The binder covers a mostly helical patch, edged by a short stretch of strand and several loops, on a DUF4160 domain-containing protein from Pseudomonadota.

Target sequence: MVIVYREYGLSVAIFLNDHEPPHVHVFGDRHAKIGLAGADGRPYLISHYKMKRNDVRRAIAIVNEHQIFLLAKWRDFHG

Starting binder, a 121-residue nanobody: EVQLVESGGGLVQPGGSLRLSCAASGSTISGNPMAWYRQAPGKGRELVAGILSDDYTLYADSVKGRFTISRDNAKNTLYLQMNSLRPEDTAVYYCAFHRDLRGYSGIKTYWGQGTLVTVSS

The two are predicted to dock like this:
Amino acid sequence: MVIVYREYGLSVAIFLNDHEPPHVHVFGDRHAKIGLAGADGRPYLISHYKMKRNDVRRAIAIVNEHQIFLLAKWRDFHG
Amino acid sequence: EVQLVESGGGLVQPGGSLRLSCAASGSTISGNPMAWYRQAPGKGRELVAGILSDDYTLYADSVKGRFTISRDNAKNTLYLQMNSLRPEDTAVYYCAFHRDLRGYSGIKTYWGQGTLVTVSS
Repeated sequence: MVIVYREYGLSVAIFLNDHEPPHVHVFGDRHAKIGLAGADGRPYLISHYKMKRNDVRRAIAIVNEHQIFLLAKWRDFHG
Repeated sequence: EVQLVESGGGLVQPGGSLRLSCAASGSTISGNPMAWYRQAPGKGRELVAGILSDDYTLYADSVKGRFTISRDNAKNTLYLQMNSLRPEDTAVYYCAFHRDLRGYSGIKTYWGQGTLVTVSS
């Protein structure tokens, strides 16, 4: 995996062996998988393992703020 | 001090066309990801079209075939050509620019102030 962004104890990573749809992994105390653009063009939660609701919200907010950058990085690795 | 200034919005009838412009200053746009977003009243902001570092373009399904994103690096300007406009395209349209400053804490997305597009008969 490659960490592409880090903010306030959360690390955003792209796994080189992952497949469509475009997504990132967000690591804090726990882990979430977040799709980069859903049908409405917005990031969406795919799954998480016991992540606190505030941390899920923060993870989605980070992805939403940097969405176009993360899409560009995903393409750099998988395109 | 990156600044983004959108223009080209207005009132147009269904089926009409508009061309949006986003003039950037304070940084060159070549090689950096950029996008158009829109936000309708009472709704969240959504990605409309993007142009990535290698000039690969992507579009929301709702605008494919009708909208075209492009940029002119010499004029430091991003464009959105909007054809076959529909009432559901009514929104404030925002330009976004992502500057890769290297390193995790140096990454920043800049937003323009928006330009209103109203599609109504």

Numbering is sequential along each chain and follows no antibody scheme. At the start, CDR1 lies against target I68 and A72, CDR2 reaches target R75, CDR3 covers target Y5 and F69, and the framework meets target G41 and Q67. All structures and effects on binding are computed estimates, presumably reasonable but not measured. Each variant is made from and compared with the baseline, the best design so far, and its mutations carry forward only where stated.

The first variant, H98Y, alters a CDR3 histidine resting on target F69. Swap in this tyrosine and the nanobody ends up a weaker predicted binder. No reliable pose emerges, so contacts cannot explain the loss.

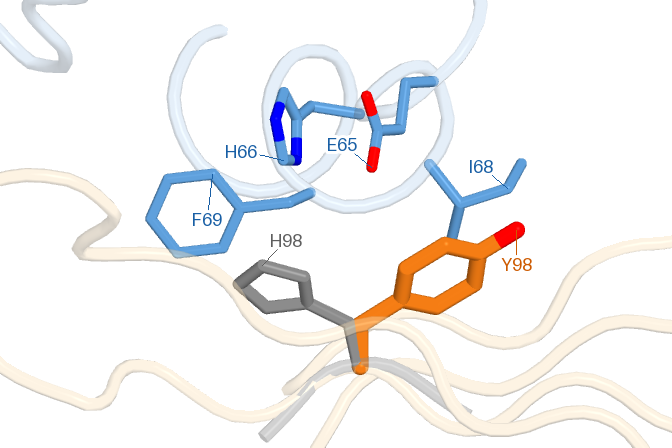
Binder H98Y, with the old side chain in gray, the new one in orange and target E65, H66, I68 and F69 in blue. Throughout, dashed lines are the polar contacts of just the one model drawn; the text goes by what most predictions agree on, which may be fewer bonds.

I107P replaces a CDR3 isoleucine lying against target Y5 and F69. Predicted binding, given this mutation, rises, and P107 enters the baseline. Proline keeps both aromatic partners, and binder W111 gains contact with target E65. The ring may stiffen the loop in a suitable shape.

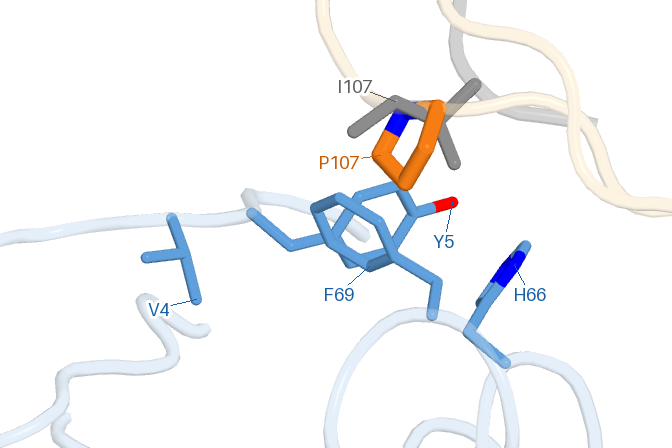
Binder I107P beside target V4, Y5, H66 and F69.

P33A, L52F and D54R come together. Binder P33 and L52 both touch target I68 and A72, and L52 also meets target R75, with which binder D54 forms a salt bridge. Should the binder carry all three, its affinity is predicted to rise greatly, making this the baseline. A33 keeps target I68, F52 covers target L71, A72 and R75, and R54 has no stable partner. Binder E46 gains a salt bridge to target R42, binder L58 reaches target L71, and binder D61 pairs backbones with target A39, while hydrogen bonds to target E65 and H66 disappear. Broader coverage may outweigh the losses, but no single mutation can be credited.

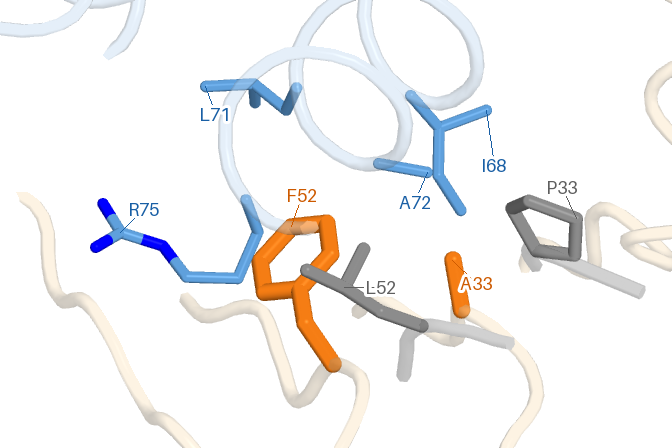
Binder L52F and P33A beside target I68, L71, A72 and R75.

M34Y changes a CDR1 methionine that only grazes target I68. Swap it in and predicted binding ends up weaker. Tyrosine is equally peripheral, so the contacts offer no explanation.

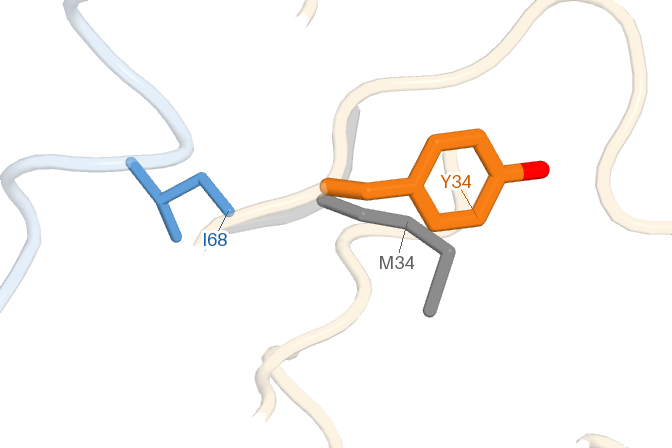
Binder M34Y beside target I68.

N32Y, F52L and S53D alter, respectively, a residue without a stable partner, the ring on target L71, A72 and R75, and a serine brushing target R75 and D76. Modelled binding, given these mutations, drops sharply. Y32 stays unengaged, L52 trades target L71 for I68, and D53 skims target A72. Binder L58 and D61 lose their partners. Uncovering target L71 may contribute, as may adding an acid near target D76.

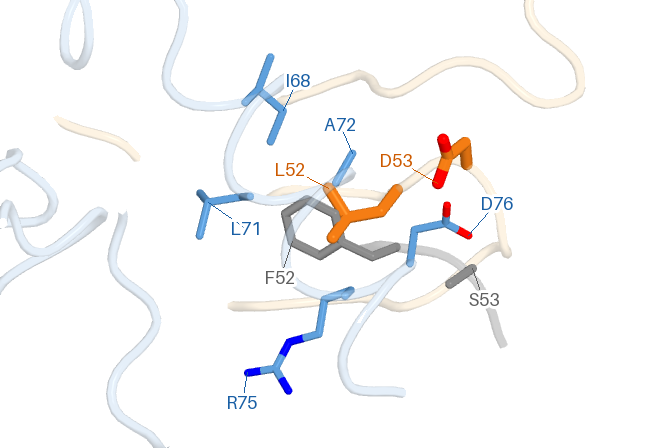
Binder F52L and S53D beside target I68, L71, A72, R75 and D76.

A33T, Y56R and T109A replace two residues on target I68, binder A33 and T109, and a tyrosine on target R75. Should the binder carry them, its affinity is expected to hold about steady, and the baseline stands. T33 adds target A72, R56 hydrogen-bonds to the backbone of target G79, and A109 nearly leaves target I68. Gains and losses may cancel.

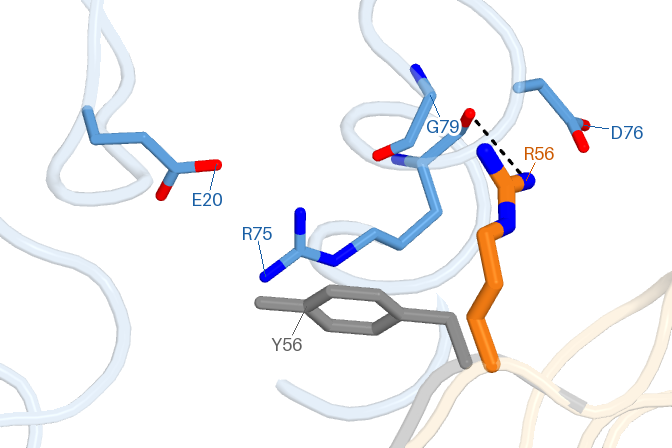
Binder Y56R beside target E20, R75, D76 and G79.

A33S, F97Y and P107L change the alanine on target I68, a phenylalanine grazing that same residue, and the proline now against target Y5, H66 and F69. Swap these in and the model yields a weaker binder. S33 makes only faint contact, Y97 has no stable partner, and L107 misses target H66. Poorer nonpolar packing is a plausible cause.

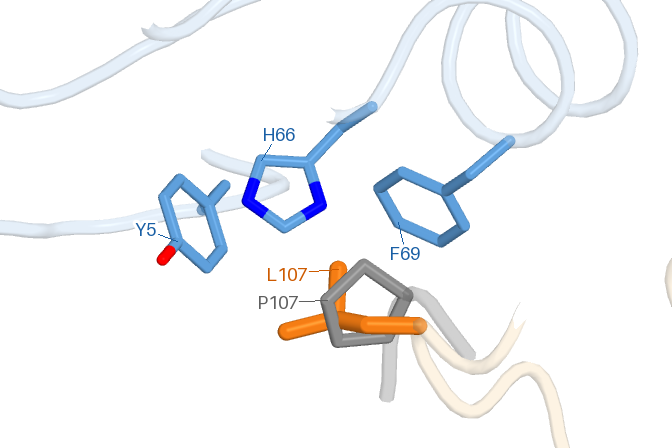
Binder P107L beside target Y5, H66 and F69.

P107L alone replaces the proline on target Y5, H66 and F69. Computed binding, given leucine here, drops. All three partners remain, and binder S53 even gains a hydrogen bond to target D76, suggesting that proline contributes through shape or rigidity.

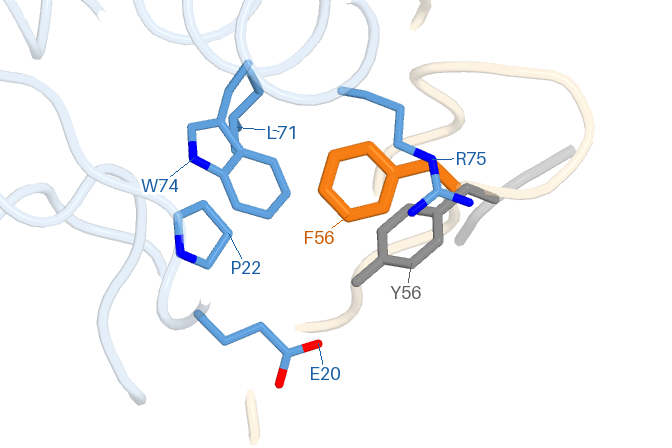
Binder Y56F beside target E20, P22, L71, W74 and R75.

That comparison of side chains has a parallel in Y56F, which removes the hydroxyl from the tyrosine on target R75. Should the binder carry it, predicted affinity falls steeply. F56 reaches target P22, L71, W74 and R75, but binder F52 shifts from target A72 and R75 to I68. The wholly nonpolar ring may settle where it displaces its neighbour.

F52I replaces the ring spanning target L71, A72 and R75. Swap in isoleucine and the binder ends up weaker in the prediction. I52 keeps target L71 and A72 but loses R75, probably for lack of reach.

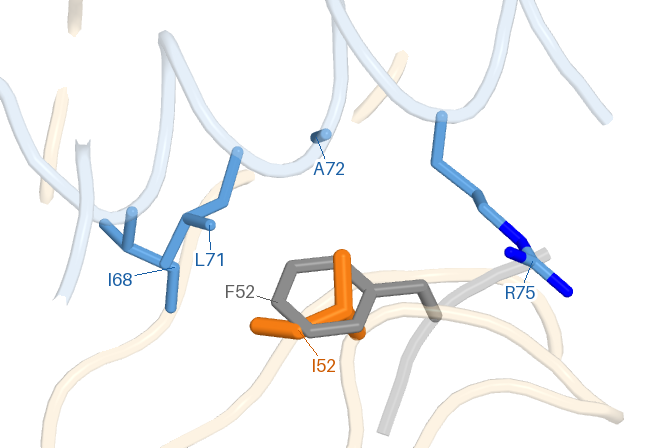
Binder F52I beside target I68, L71, A72 and R75.

Next in the order of testing is the isolated P107L described above. Its predicted drop in binding shows that replacing the proline on target Y5, H66 and F69 is costly even without A33S and F97Y.

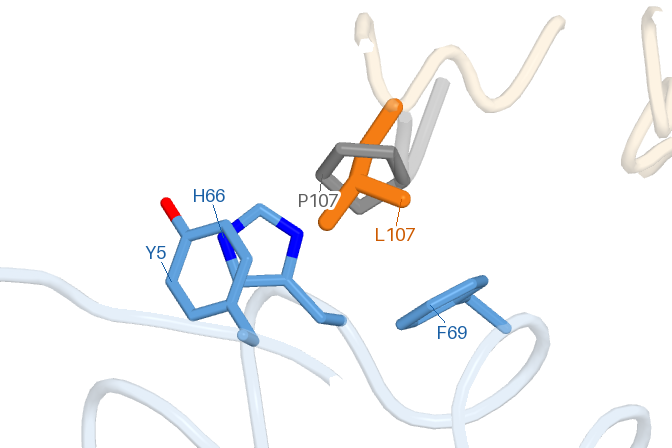
Binder P107L with target Y5, H66 and F69.

A33L, F52L and L58A alter the alanine on target I68, the ring on target L71, A72 and R75, and a leucine also on target L71. Should the binder carry this set, its predicted affinity falls greatly. The model cannot place the binder reliably. Crowding at binder position 33 and thinner cover over target L71 are possible causes.

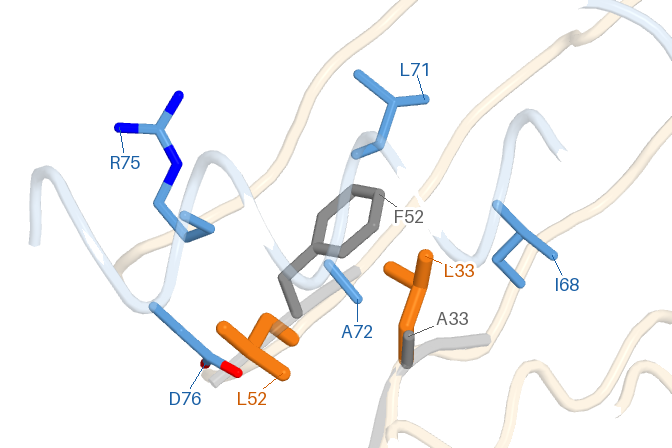
Binder F52L and A33L, laid onto the baseline pose, beside target I68, L71, A72, R75 and D76.

A35D changes an alanine in faint contact with target I68. Swap in aspartate and the nanobody is predicted to end up far weaker. There is no dependable pose, though burying a charge beside a hydrophobic residue would likely be costly.

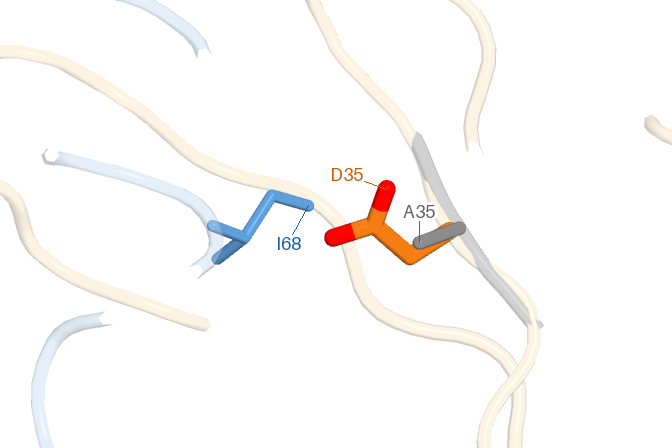
Binder A35D, laid onto the baseline pose, beside target I68.

A33I, M34S and Y56W replace the alanine on target I68, the methionine grazing it, and the tyrosine on target R75. Predicted binding, given all three, drops sharply. I33 touches target I68 and A72, S34 has no stable partner, and W56 stays on target R75. Binder F52 loses target R75, and binder E46 approaches the like-charged target D40. The interface may have shifted, but the mutation responsible is not isolated.

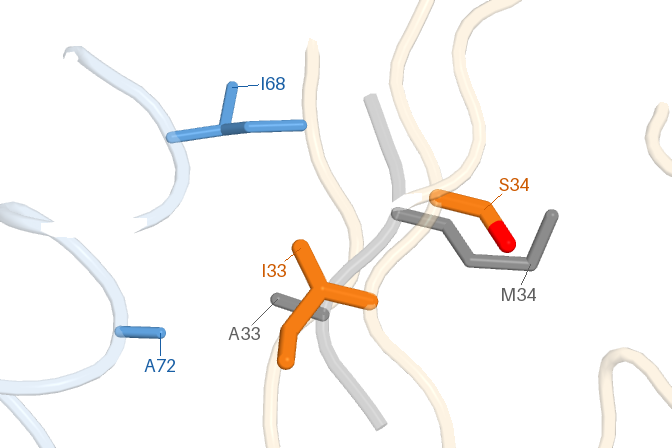
Binder A33I and M34S beside target I68 and A72.

S53D, G103V and P107I change the serine brushing target R75 and D76, an unengaged glycine, and the proline on target Y5, H66 and F69. Should the binder carry them, its modelled affinity falls steeply. D53 and V103 make no lasting contact, and I107 loses target H66. An altered CDR3 shape or repulsion from target D76 could contribute.

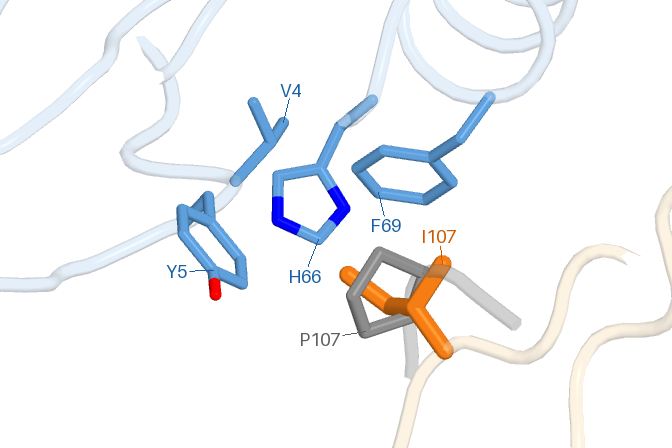
Binder P107I beside target V4, Y5, H66 and F69.

H98R replaces the histidine now resting on target I68 and F69. Swap in arginine and the expected result is a weaker binder. R98 keeps both partners, while binder L58 leaves target L71. A full charge probably suits this nonpolar patch poorly.

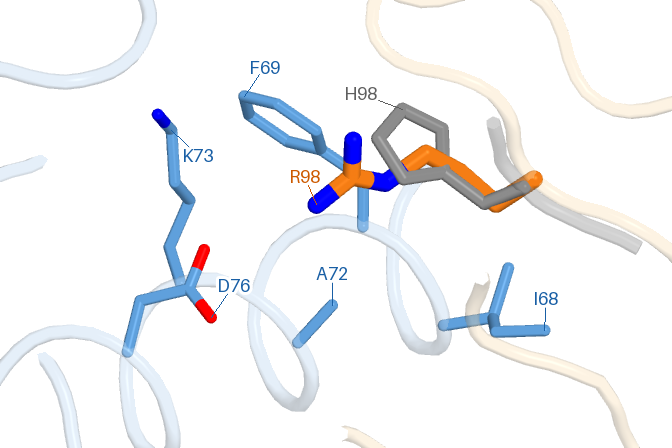
Binder H98R beside target I68, F69, A72, K73 and D76.

A96S, H98E and G106L alter an alanine skimming target I68, the histidine on target I68 and F69, and a glycine without a stable partner. Computed binding, given this trio, drops greatly. S96 is disengaged, E98 keeps the histidine's partners, and L106 reaches target Y5. On target I68, binder A35 and Y37 replace binder A33 and T109, and binder F52 loses target R75. Charge at binder position 98 may again play a part.

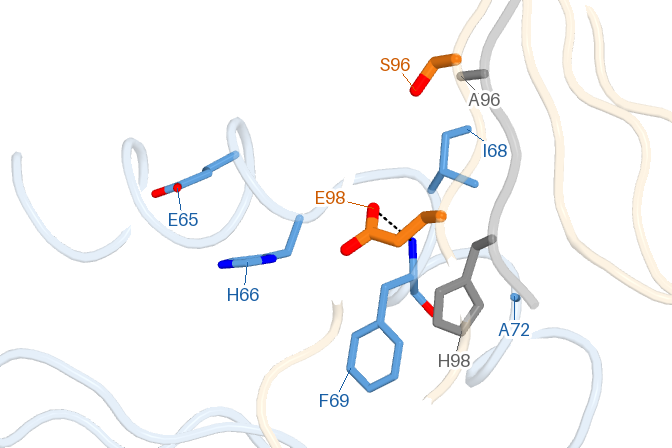
Binder H98E and A96S beside target E65, H66, I68, F69 and A72.

F52W enlarges the ring on target L71, A72 and R75. Should the binder carry tryptophan here, its affinity is predicted to fall sharply. W52 loses target L71, and the salt bridge from binder E46 to target R42 breaks. The indole is perhaps too bulky to preserve the fit.

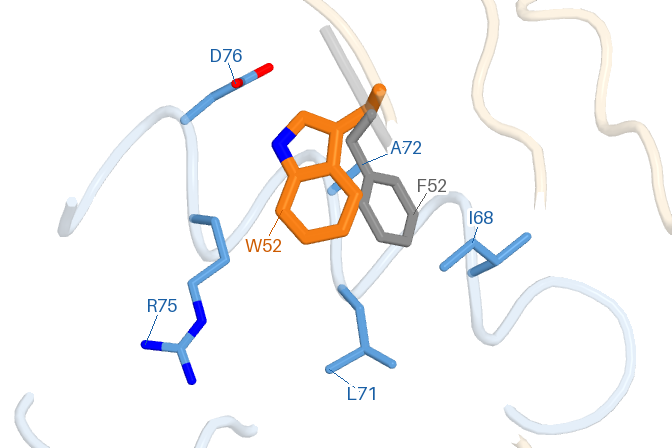
Binder F52W, with the old binder laid onto the new pose, beside target I68, L71, A72, R75 and D76.

Y56W alone replaces the tyrosine on target R75. Swap it in and the nanobody ends up a stronger predicted binder, becoming the baseline. W56 spreads over target P22, W74 and R75. Binder S53 gains hydrogen bonds to target R75 and D76, and binder R54 bonds to the backbone of target R75. Unlike phenylalanine, the indole seems to widen the contact without dislodging binder F52. The earlier loss with W56 therefore probably involves A33I, M34S or both.

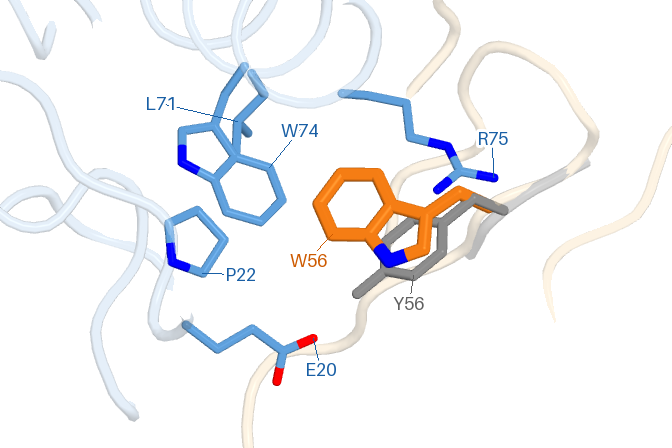
Binder Y56W beside target E20, P22, L71, W74 and R75.

R54D, W56Y and H98Y change the arginine on target R75 and G79, the tryptophan on target P22, W74 and R75, and the histidine on target I68 and F69. Predicted binding, given these mutations, drops steeply. D54 restores the salt bridge to target R75 and Y98 adds target A72, but Y56 keeps only target R75, and binder S53 loses its hydrogen bonds. Both tyrosines are disfavored in single comparisons, so the effect of D54 remains unresolved.

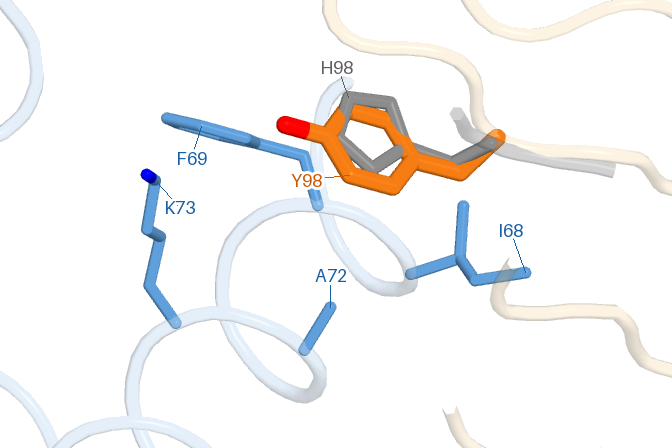
Binder H98Y beside target I68, F69, A72 and K73.

The best design overall carries P33A, L52F, D54R, Y56W and I107P. Its interface is modelled with confidence, and it is predicted to bind far better than the start.

Final sequence: EVQLVESGGGLVQPGGSLRLSCAASGSTISGNAMAWYRQAPGKGRELVAGIFSRDWTLYADSVKGRFTISRDNAKNTLYLQMNSLRPEDTAVYYCAFHRDLRGYSGPKTYWGQGTLVTVSS

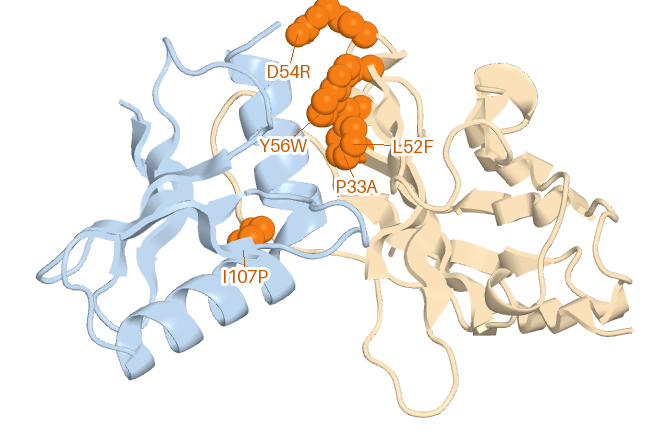
The whole final complex, with the target in pale blue, the binder in pale orange and side chains that differ from the start as orange spheres.

The predictions favor closely fitted, largely nonpolar cover along the target helix. In CDR2, that means phenylalanine at 52 over target L71, A72 and R75, and tryptophan at 56 over target P22, W74 and R75, supported by binder L58 and a hydrogen-bonding S53. In CDR3, it means histidine at 98 on target I68 and F69, and proline at 107 against target Y5, H66 and F69. Small binder residues at 33 and 35 suit target I68, while framework Y37, E46 and D61 supply polar links to target Q67, R42 and A39, respectively. The predictions disfavor an acid at binder position 35, tyrosine at 34, arginine or tyrosine at 98, isoleucine or tryptophan at 52, phenylalanine at 56, and branched side chains at 107. Added contacts appear most useful when they leave the neighbouring packing intact.